We begin on a stretch of beta strands and short loops in an RNA helicase from the Bacillus cereus group. This surface mixes aromatic and aliphatic side chains with charged ones, many of them acidic, and our binder, an antibody Fv, lies across it.

Here is the target: MNNLNLKYFIRENDQYKEFKEYNSSFIGEDGVYARQLCQYLIIGGNRYKLIWNEMIDGEDVVILENEGKSTFFEDEKVNIFEDKNILEFRPYNHKKADNMPLATYIWLSGQNEVIRYLLKNAVEIEGLGQRNVHSFEINEDRKAYVIYFEPTDEDIMHFGLN

And here is the starting design: VH: QVQLQQPGAELVKPGASVKLSCKASGYTFRVAAFNWVKQRPGQGLEWIGNIDQFIGRTNYNEKFKRKATLTVDTSSSTAYMQLSSLTSDDSAVYYCVRMSLVLPRSVYWGQGTLVTVSA VL: DIVMTQAAPSVSVTPGESVSISCRSSKSLSEEDFLKSLYWFLQRPGQSPQLLIYRVSKRASGVPDRFSGSGSGTAFTLRISRVEAEDVGVYYCLQSVHSTFTFGAGTKLELK

Here is the predicted structure of the unmutated complex.
């Protein structure tokens, strides 16, 4: 039985502060892996960027930098189920971070299925077809994963991404 | 897992400078600092300073700020300490100690370099 | 500046018995305060120091459970039960504060 520790540290002013710890006995091994595949973490109303991760003496270590308050979307989903995972698809907006409307979402029964998406440079999105991935996010406040995809010219018009 | 290689000894003259090396090998995790520690014969351990390999920041014990200069070559995981204006008080064993900046149990010591300052 | 005080320069113990080594810090430390945590090192004769305890009470890998650390605030103790000949050496406490380190003067363990 593998027992994995995942430890988050915040780098601020060139110092490292202990922040959050997970163990695979509570979130599963796939939960440890999925979190590290996401470039962004939302927790406690703040957005953190994963700037480094490595194995140190048998533990998985993640270094984060605080990027400030997270963005609220009126169309965001909140996962109230313990046995399912939600994955949102949103067009990335280089100009307006508060204008990234929900294109669609799916429910996935296992975090291994989430990881399948998080390993891809391009994903199939129901109703849109294939899109290149910009970035991945895990939102601990609402228990959801988010894929930000690169919009096409048609997406820019359809979703109003100006 | 990490091994640190230091030269065994250096013989130097008063007033000169010496540059000590410490090469890390094995799995050398990147979020780490090289610390330097002085031990005079029959005396205790004294922290000189460190250099953060990941971001390049140095921290010095005030006592050594004008004595020691710390650098690191990140591509070879090799740390250097230059000691200037040597006197007999600088004769000691100098250890390098590589430590994780985030996991305190991850501490690795070199075998030390004996510096002898002799006229 | 930070001061670490090991009041006893040496302690003597009969093999098989227990001994405690004390260390006081000039600043308050705790297990939850990683930047202010206390370490214990053993330097055996002719060897480099070796990590025994980190974060006040956590044993390093391969350190026997007869070594235990305890304490809070400014007062800390290393306890060695069933002392063996291999335990002879000098024990140093170290405190970390904001990425700077200060050693205690050391306490030599001798066998009677």
């Amino acid at each position: 039985m593998n027992n994995l520790n995942l430890k988050y540290f915040i780098r601020e002013n060139d110092q490292y502060k202990e922040f959050k710890e997970y163990n695979s006995s509570f979130i599963g091994e796939d939960g440890v892996y999925a979190r590290q595949l996401c470039q962004y973490l939302i927790i406690g109303g703040n957005r953190y960027k994963l700037i480094w991760n490595e194995m140190i003496d048998g533990e998985d270590v993640v270094i984060l930098e605080n990027e400030g308050k997270s963005t609220f979307f009126e169309d965001e989903k909140v996962n109230i189920f313990e046995d399912k995972n939600i994955l949102e698809f949103r067009p990335y907006n280089h100009k307006k971070a508060d204008n990234m409307p929900l294109a669609t979402y799916i429910w996935l029964s296992g975090q291994n299925e989430v990881i399948r998406y998080l390993l891809k440079n391009a994903v199939e999105i129901e109703g849109l077809g294939q899109r290149n991935v910009h970035s991945f996010e895990i939102n601990e406040d609402r228990k959801a994963y988010v894929i930000y995809f690169e919009p096409t010219d048609e997406d820019i018009m359809h979703f109003g991404l100006n | 897992q990490v091994q640190l290689q230091q030269p065994g000894a250096e013989l130097v003259k008063p007033g000169a400078s010496v540059k000590l090396s410490c090469k890390a090998s094995g799995y050398t995790f990147r979020v780490a600092a090289f610390n330097w520690v002085k031990q005079r014969p029959g005396q205790g351990l004294e922290w000189i300073g460190n250099i953060d390999q990941f971001i390049g920041r140095t921290n010095y014990n005030e006592k050594f700020k004008r004595k020691a200069t710390l650098t690191v070559d990140t591509s070879s995981s090799t740390a250097y300490m230059q000691l200037s204006s040597l006197t007999s008080d600088d004769s000691a064993v100098y250890y390098c100690v590589r430590m994780s900046l985030v996991l305190p149990r991850s501490v690795y010591w070199g075998q030390g370099t004996l510096v002898t300052v002799s006229a | 500046d930070i001061v670490m005080t090991q009041a006893a320069p040496s302690v003597s113990v009969t093999p098989g018995e227990s001994v405690s080594i004390s260390c006081r810090s000039s600043k308050s430390l705790s297990e939850e305060d990683f930047l202010k945590s206390l370490y214990w090192f053993l330097q055996r004769p002719g060897q480099s120091p070796q990590l025994l305890i980190y974060r006040v009470s956590k044993r390093a890998s391969g350190v026997p459970d007869r070594f235990s650390g305890s304490g809070s605030g400014t007062a800390f103790t290393l306890r060695i039960s069933r002392v063996e000949a291999e335990d002879v050496g000098v024990y140093y406490c170290l405190q970390s504060v904001h990425s700077t380190f200060t050693f205690g003067a050391g306490t030599k363990l001798e066998l009677k």

Every complex we discuss is modelled, and every binding outcome is predicted rather than measured. Numbering runs sequentially along each chain, without an antibody scheme.

At the start, the first heavy-chain loop lies along target W52 through I56, the second reaches target W52 and D14, and the third covers target F9, Y16 and V61 and meets the acidic D57 and E59. Each variant is built on the running best and compared with it.

## Variant 1

Heavy-chain Y27P with V102F makes predicted binding far weaker. The tyrosine lies against target M55 and hydrogen-bonds to its backbone, while the valine nestles among target F9, Y16 and V61. Proline cannot donate that bond, and phenylalanine may crowd the valine's site. The variant has no reliable pose, so both explanations are inferences.

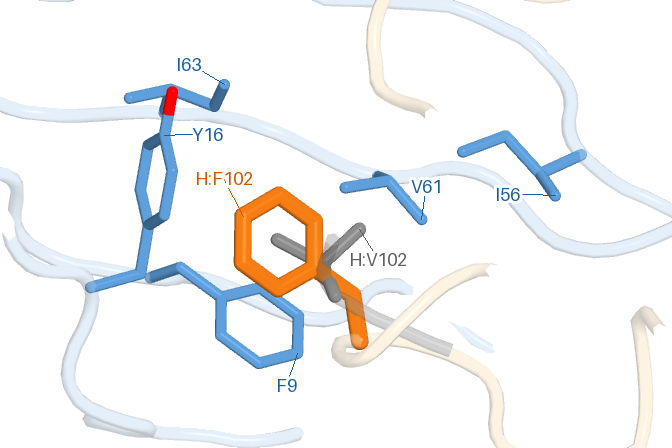
Heavy-chain V102F is shown with the old side chain gray, the new one orange, and target residues including F9, Y16 and V61 blue. Dashes in these pictures mark polar contacts in a single prediction; the text goes by what most predictions agree on, which may be fewer bonds.

## Variant 2

With heavy-chain F29Y and L103F, binding is expected to fall far below the running best. Originally, F29 touches target I56, and L103 fits against target F9, I56, E59 and V61. A rigid ring at 103 may fit that surface poorly, but without a trustworthy pose we cannot separate it from the added hydroxyl at 29.

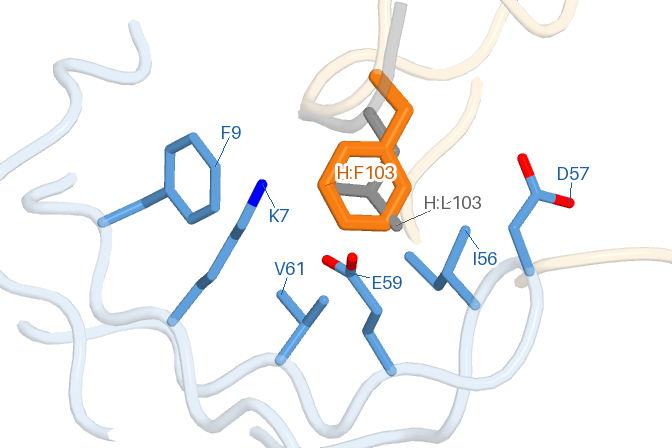
Heavy-chain L103F is shown among target F9, I56, E59 and V61.

## Variant 3

Here heavy-chain R30N with V102M sharply lowers predicted binding. The arginine rests on target W52, and its backbone hydrogen-bonds to target E54. Asparagine probably covers less of the tryptophan, while methionine may be too long for the valine's hydrophobic niche. The new contacts cannot be assigned with confidence.

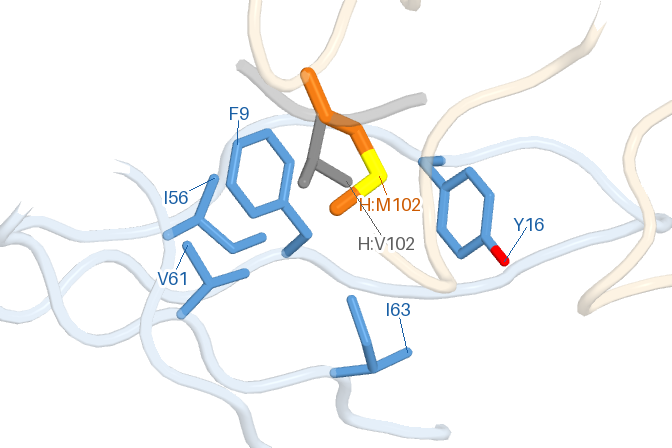
Heavy-chain V102M appears beside target F9, Y16 and V61.

## Variant 4

Within the binder, heavy-chain V31F and V102W greatly decrease predicted affinity. Both valines touch target Y16, and V31 also meets target I63. No dependable pose emerges with the aromatic replacements, which suggests that hydrophobic character is not enough when the shape changes this much.

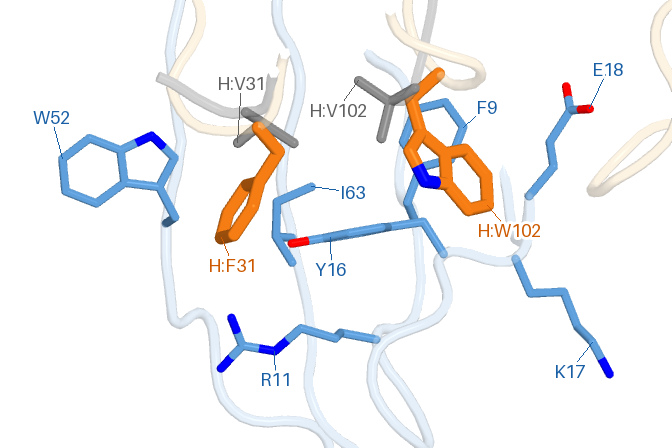
Heavy-chain V31F and V102W are laid onto the earlier design's pose, near target F9, Y16, W52 and I63.

## Variant 5

Heavy-chain V31E with F54Y makes modelled binding much weaker. Glutamate brings a charge to the hydrophobic spot by target Y16 and I63, where shedding water is likely to be costly. Tyrosine adds a hydroxyl to a ring that leans on target W52. Either could contribute, and the binder's placement is now uncertain.

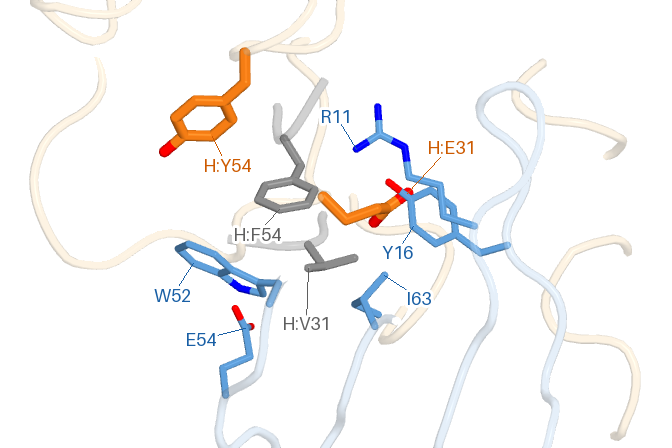
Heavy-chain V31E and F54Y are drawn with target Y16, W52 and I63.

## Variant 6

Once we introduce heavy-chain R30F and D52M, binding is expected to drop steeply. Phenylalanine may not reproduce the way the flexible arginine lies on target W52. The aspartate only grazes target Y16, though removing its charge could disturb its own loop. We have no reliable pose to check either idea.

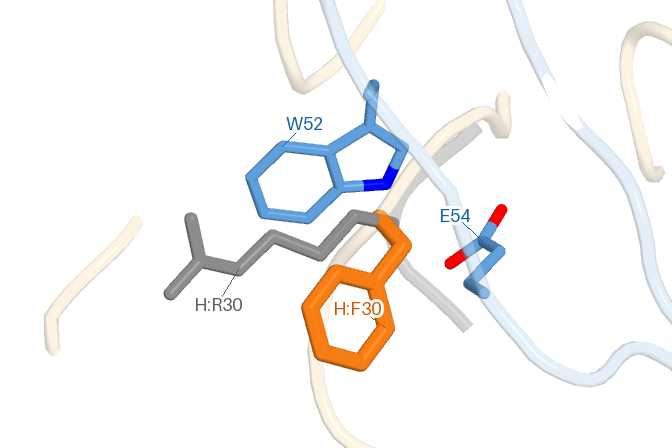
Heavy-chain R30F is shown next to target W52 and E54.

## Variant 7

Here heavy-chain Y27I with R30S lowers predicted binding by a wide margin. Isoleucine lacks the hydroxyl that bonds to the backbone of target M55, and serine has little of the arginine's reach across target W52. The complex is poorly defined, plausibly because the first loop loses support at both places.

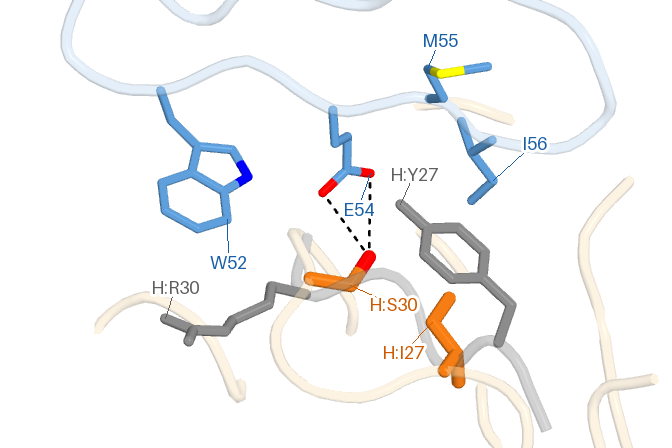
Heavy-chain Y27I and R30S appear with target W52, E54 and M55.

## Variant 8

The heavy-chain R30S and S100W mutations greatly decrease the binder's computed affinity. Again we remove the arginine that covers target W52, and now a serine that just brushes target I56 becomes a bulky tryptophan. Lost packing and crowding are both possible, but no convincing pose shows which matters.

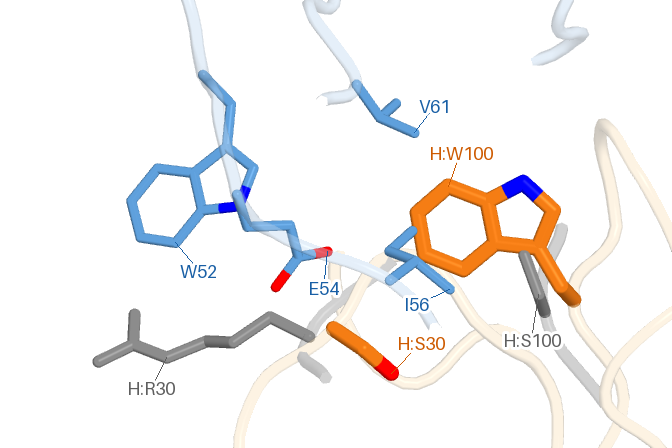
Heavy-chain R30S and S100W are laid onto the earlier design's pose, beside target W52, E54 and I56.

## Variant 9

Heavy-chain F29L with S100T makes predicted binding far weaker. Both positions neighbor target I56, the phenylalanine closely and the serine marginally. These modest changes leave no credible pose, and the old contacts do not really explain so large a loss. The starting design is still our running best.

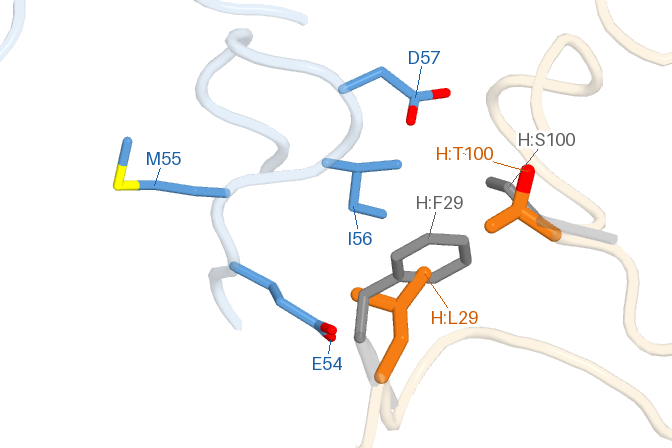
Heavy-chain F29L and S100T are shown around target M55, I56 and D57.

## Variant 10

With heavy-chain V31L and R57K, binding is expected to rise above the running best. Leucine keeps the valine's contacts with target Y16 and I63 and its backbone bond to target E54, and adds packing against target W52, E54 and I56. Lysine gives up the arginine's hydrogen bond to the backbone of target D14 and scarcely reaches that residue.

Fuller packing by leucine is the likelier explanation, although the pair does not isolate it. We carry both mutations forward.

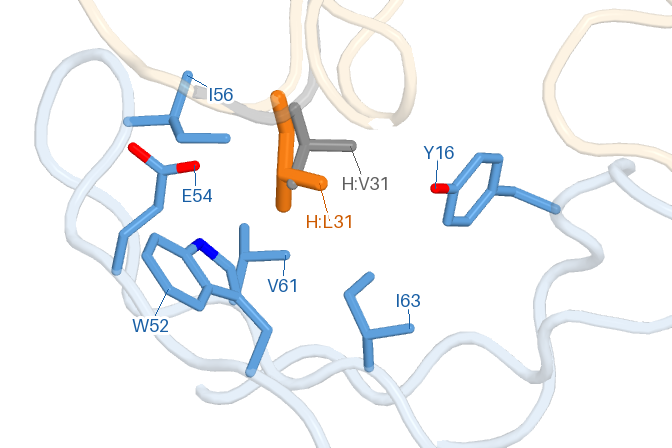
Heavy-chain V31L is drawn among target Y16, W52, E54, I56 and I63.

## Variant 11

Here heavy-chain F29Y with light-chain S37Y keeps predicted binding about steady. The ring at 29 still meets target I56. Light-chain Y37 hydrogen-bonds to the backbone of target Y16, where serine has no lasting contact, and heavy-chain K57 gains a salt bridge to target D14.

However, light-chain E32 comes near the like-charged target E18, and heavy-chain L103 loses touch with target E59. These effects may cancel, and we keep neither mutation.

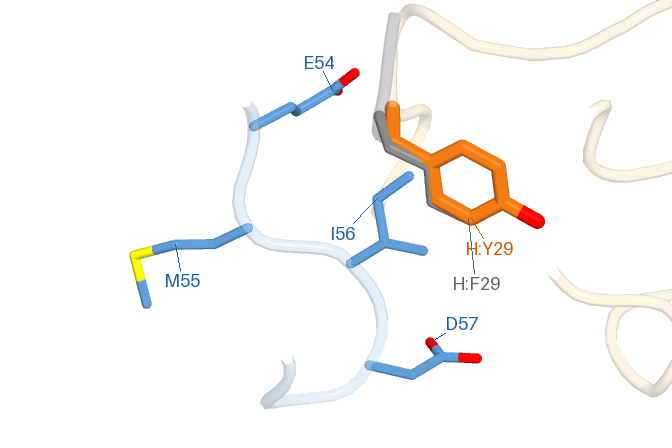
Heavy-chain F29Y appears alongside target M55, I56 and D57.

## Variant 12

Within the binder, heavy-chain F29Y and L103K increase predicted affinity. Tyrosine preserves the contact with target I56. Lysine also stays against I56, but exchanges the leucine's packing on target E59 and V61 for a salt bridge to E59. Its hydrocarbon stem and charged tip seem suited to this border between hydrophobic and acidic surface, despite the positive target K7 nearby.

Elsewhere, heavy-chain Y27 bonds to the backbone of target D57, and target Y16 gains a hydrogen bond from heavy-chain D52 and packing from F54. Heavy-chain L31 stops packing against target Y16 and E54, and heavy-chain I55 leaves target D14. The salt bridge may therefore be only part of the story. Both mutations join the running best.

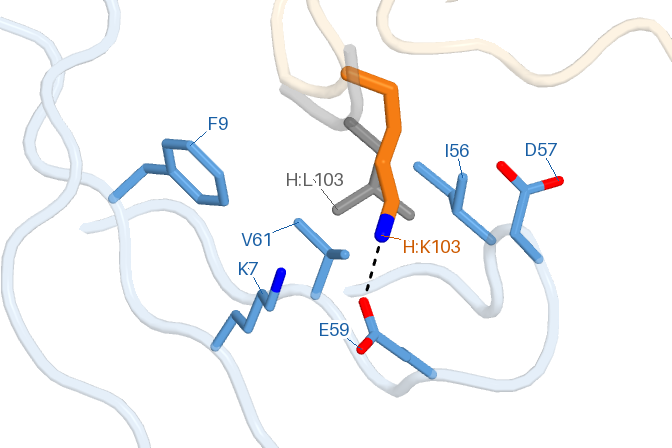
Heavy-chain L103K is shown with target K7, I56, E59 and V61.

## Variant 13

Heavy-chain K103L with light-chain S99D makes predicted binding weaker. Leucine regains target V61 but forfeits the salt bridge to target E59. Some packing returns in the first heavy-chain loop, while the recently gained contacts with target D57 and Y16 disappear.

The light-chain aspartate also loses the serine's hydrogen bond to the backbone of target D14, and puts a negative charge near that acid. Either mutation could be responsible, and we keep neither.

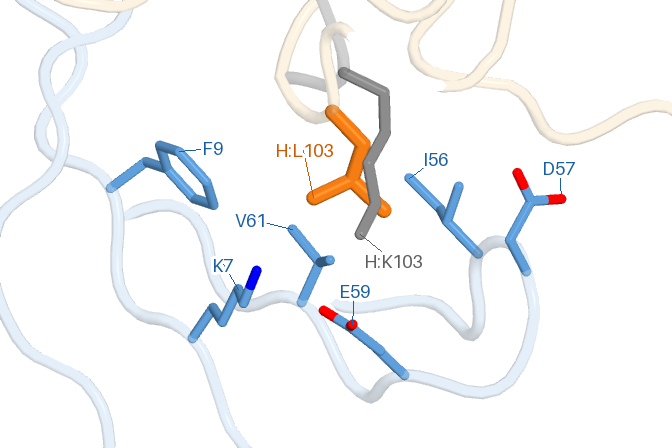
Heavy-chain K103L is drawn beside target K7, I56, E59 and V61.

## Variant 14

Once we make heavy-chain L31F and D52L, binding is expected to decrease dramatically. In the running best, L31 fits against target W52, I56 and I63, and heavy-chain D52 hydrogen-bonds to target Y16. The variant cannot be placed reliably. As in variant 4, a ring at 31 may overfill the site, and leucine at 52 cannot make the polar bond. The running best stands.

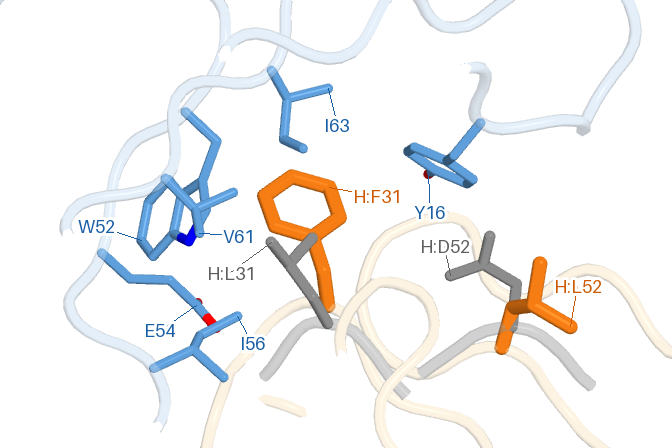
Heavy-chain L31F and D52L appear among target Y16, W52, I56 and I63.

## Variant 15

Here heavy-chain F54L with light-chain S37Y raises predicted binding. Leucine retains target W52 but gives up the phenylalanine's contacts with target Y16 and I51. The new tyrosine, replacing a serine with no steady contact, only skims target Y16.

Meanwhile, light-chain D33 settles against target K17, and heavy-chain Y27 loses its bond to the backbone of target M55. These contacts do not clearly explain the gain. We carry both mutations forward.

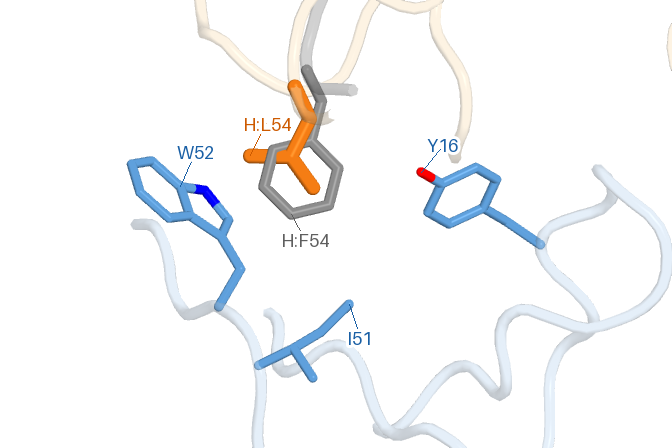
Heavy-chain F54L is shown with target Y16, I51 and W52.

## Variant 16

The light-chain E31D and L35Y mutations leave predicted affinity essentially unchanged. Neither position holds a consistent contact with the target before or after, which probably explains why a shorter acid and a larger ring matter so little. We keep the running best as it is.

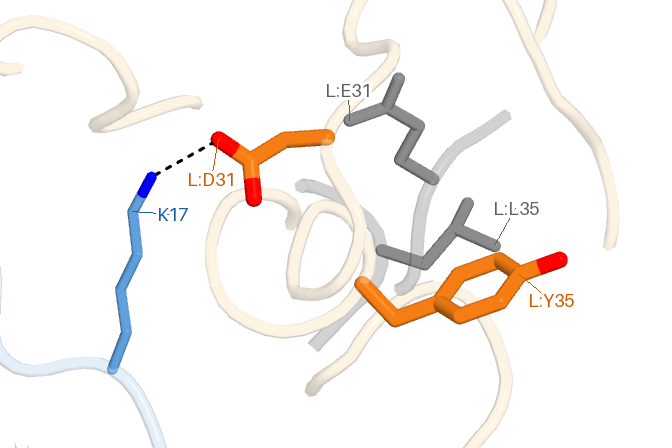
Light-chain E31D and L35Y are drawn with target K17.

## What the predictions favor

Our overall best design is variant 15: VH: QVQLQQPGAELVKPGASVKLSCKASGYTYRLAAFNWVKQRPGQGLEWIGNIDQLIGKTNYNEKFKRKATLTVDTSSSTAYMQLSSLTSDDSAVYYCVRMSLVKPRSVYWGQGTLVTVSA VL: DIVMTQAAPSVSVTPGESVSISCRSSKSLSEEDFLKYLYWFLQRPGQSPQLLIYRVSKRASGVPDRFSGSGSGTAFTLRISRVEAEDVGVYYCLQSVHSTFTFGAGTKLELK

It carries heavy-chain F29Y, V31L, F54L, R57K and L103K, plus light-chain S37Y. It is predicted to bind far better than the start, with a confidently modelled interface.

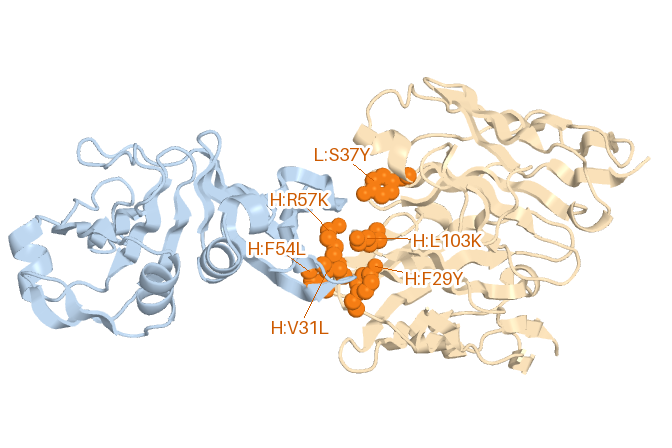
The whole final complex is shown with the target pale blue, the binder pale orange, and side chains that differ from the start as orange spheres.

So what does this target want? Since the mutations come in pairs, our preferences for single positions are inferences. At the hydrophobic center, the predictions favor aliphatic heavy-chain residues: leucine at 31 against target W52, I56 and I63, leucine at 54 on W52, leucine at 101 on Y16, and a compact valine at 102 on F9. Alongside them, they favor keeping heavy-chain Y27 for hydrogen bonding to the target backbone, an aromatic ring at 29 on target I56, and arginine at 30 across target W52.

Around that center, the favored design matches charges. Heavy-chain K57, K103 and R105 pair with target D14, E59 and D57, respectively, and light-chain D33 pairs with target K17. Heavy-chain D52 hydrogen-bonds to target Y16, and light-chain S99 to the backbone of target D14.

On the heavy-chain side, the predictions argue against a ring or an acid at 31, larger residues at 100 or 102, phenylalanine at 103, hydrophobic residues at 52, and replacing Y27 or R30. They favor close hydrophobic packing without excess bulk, bordered by complementary charges.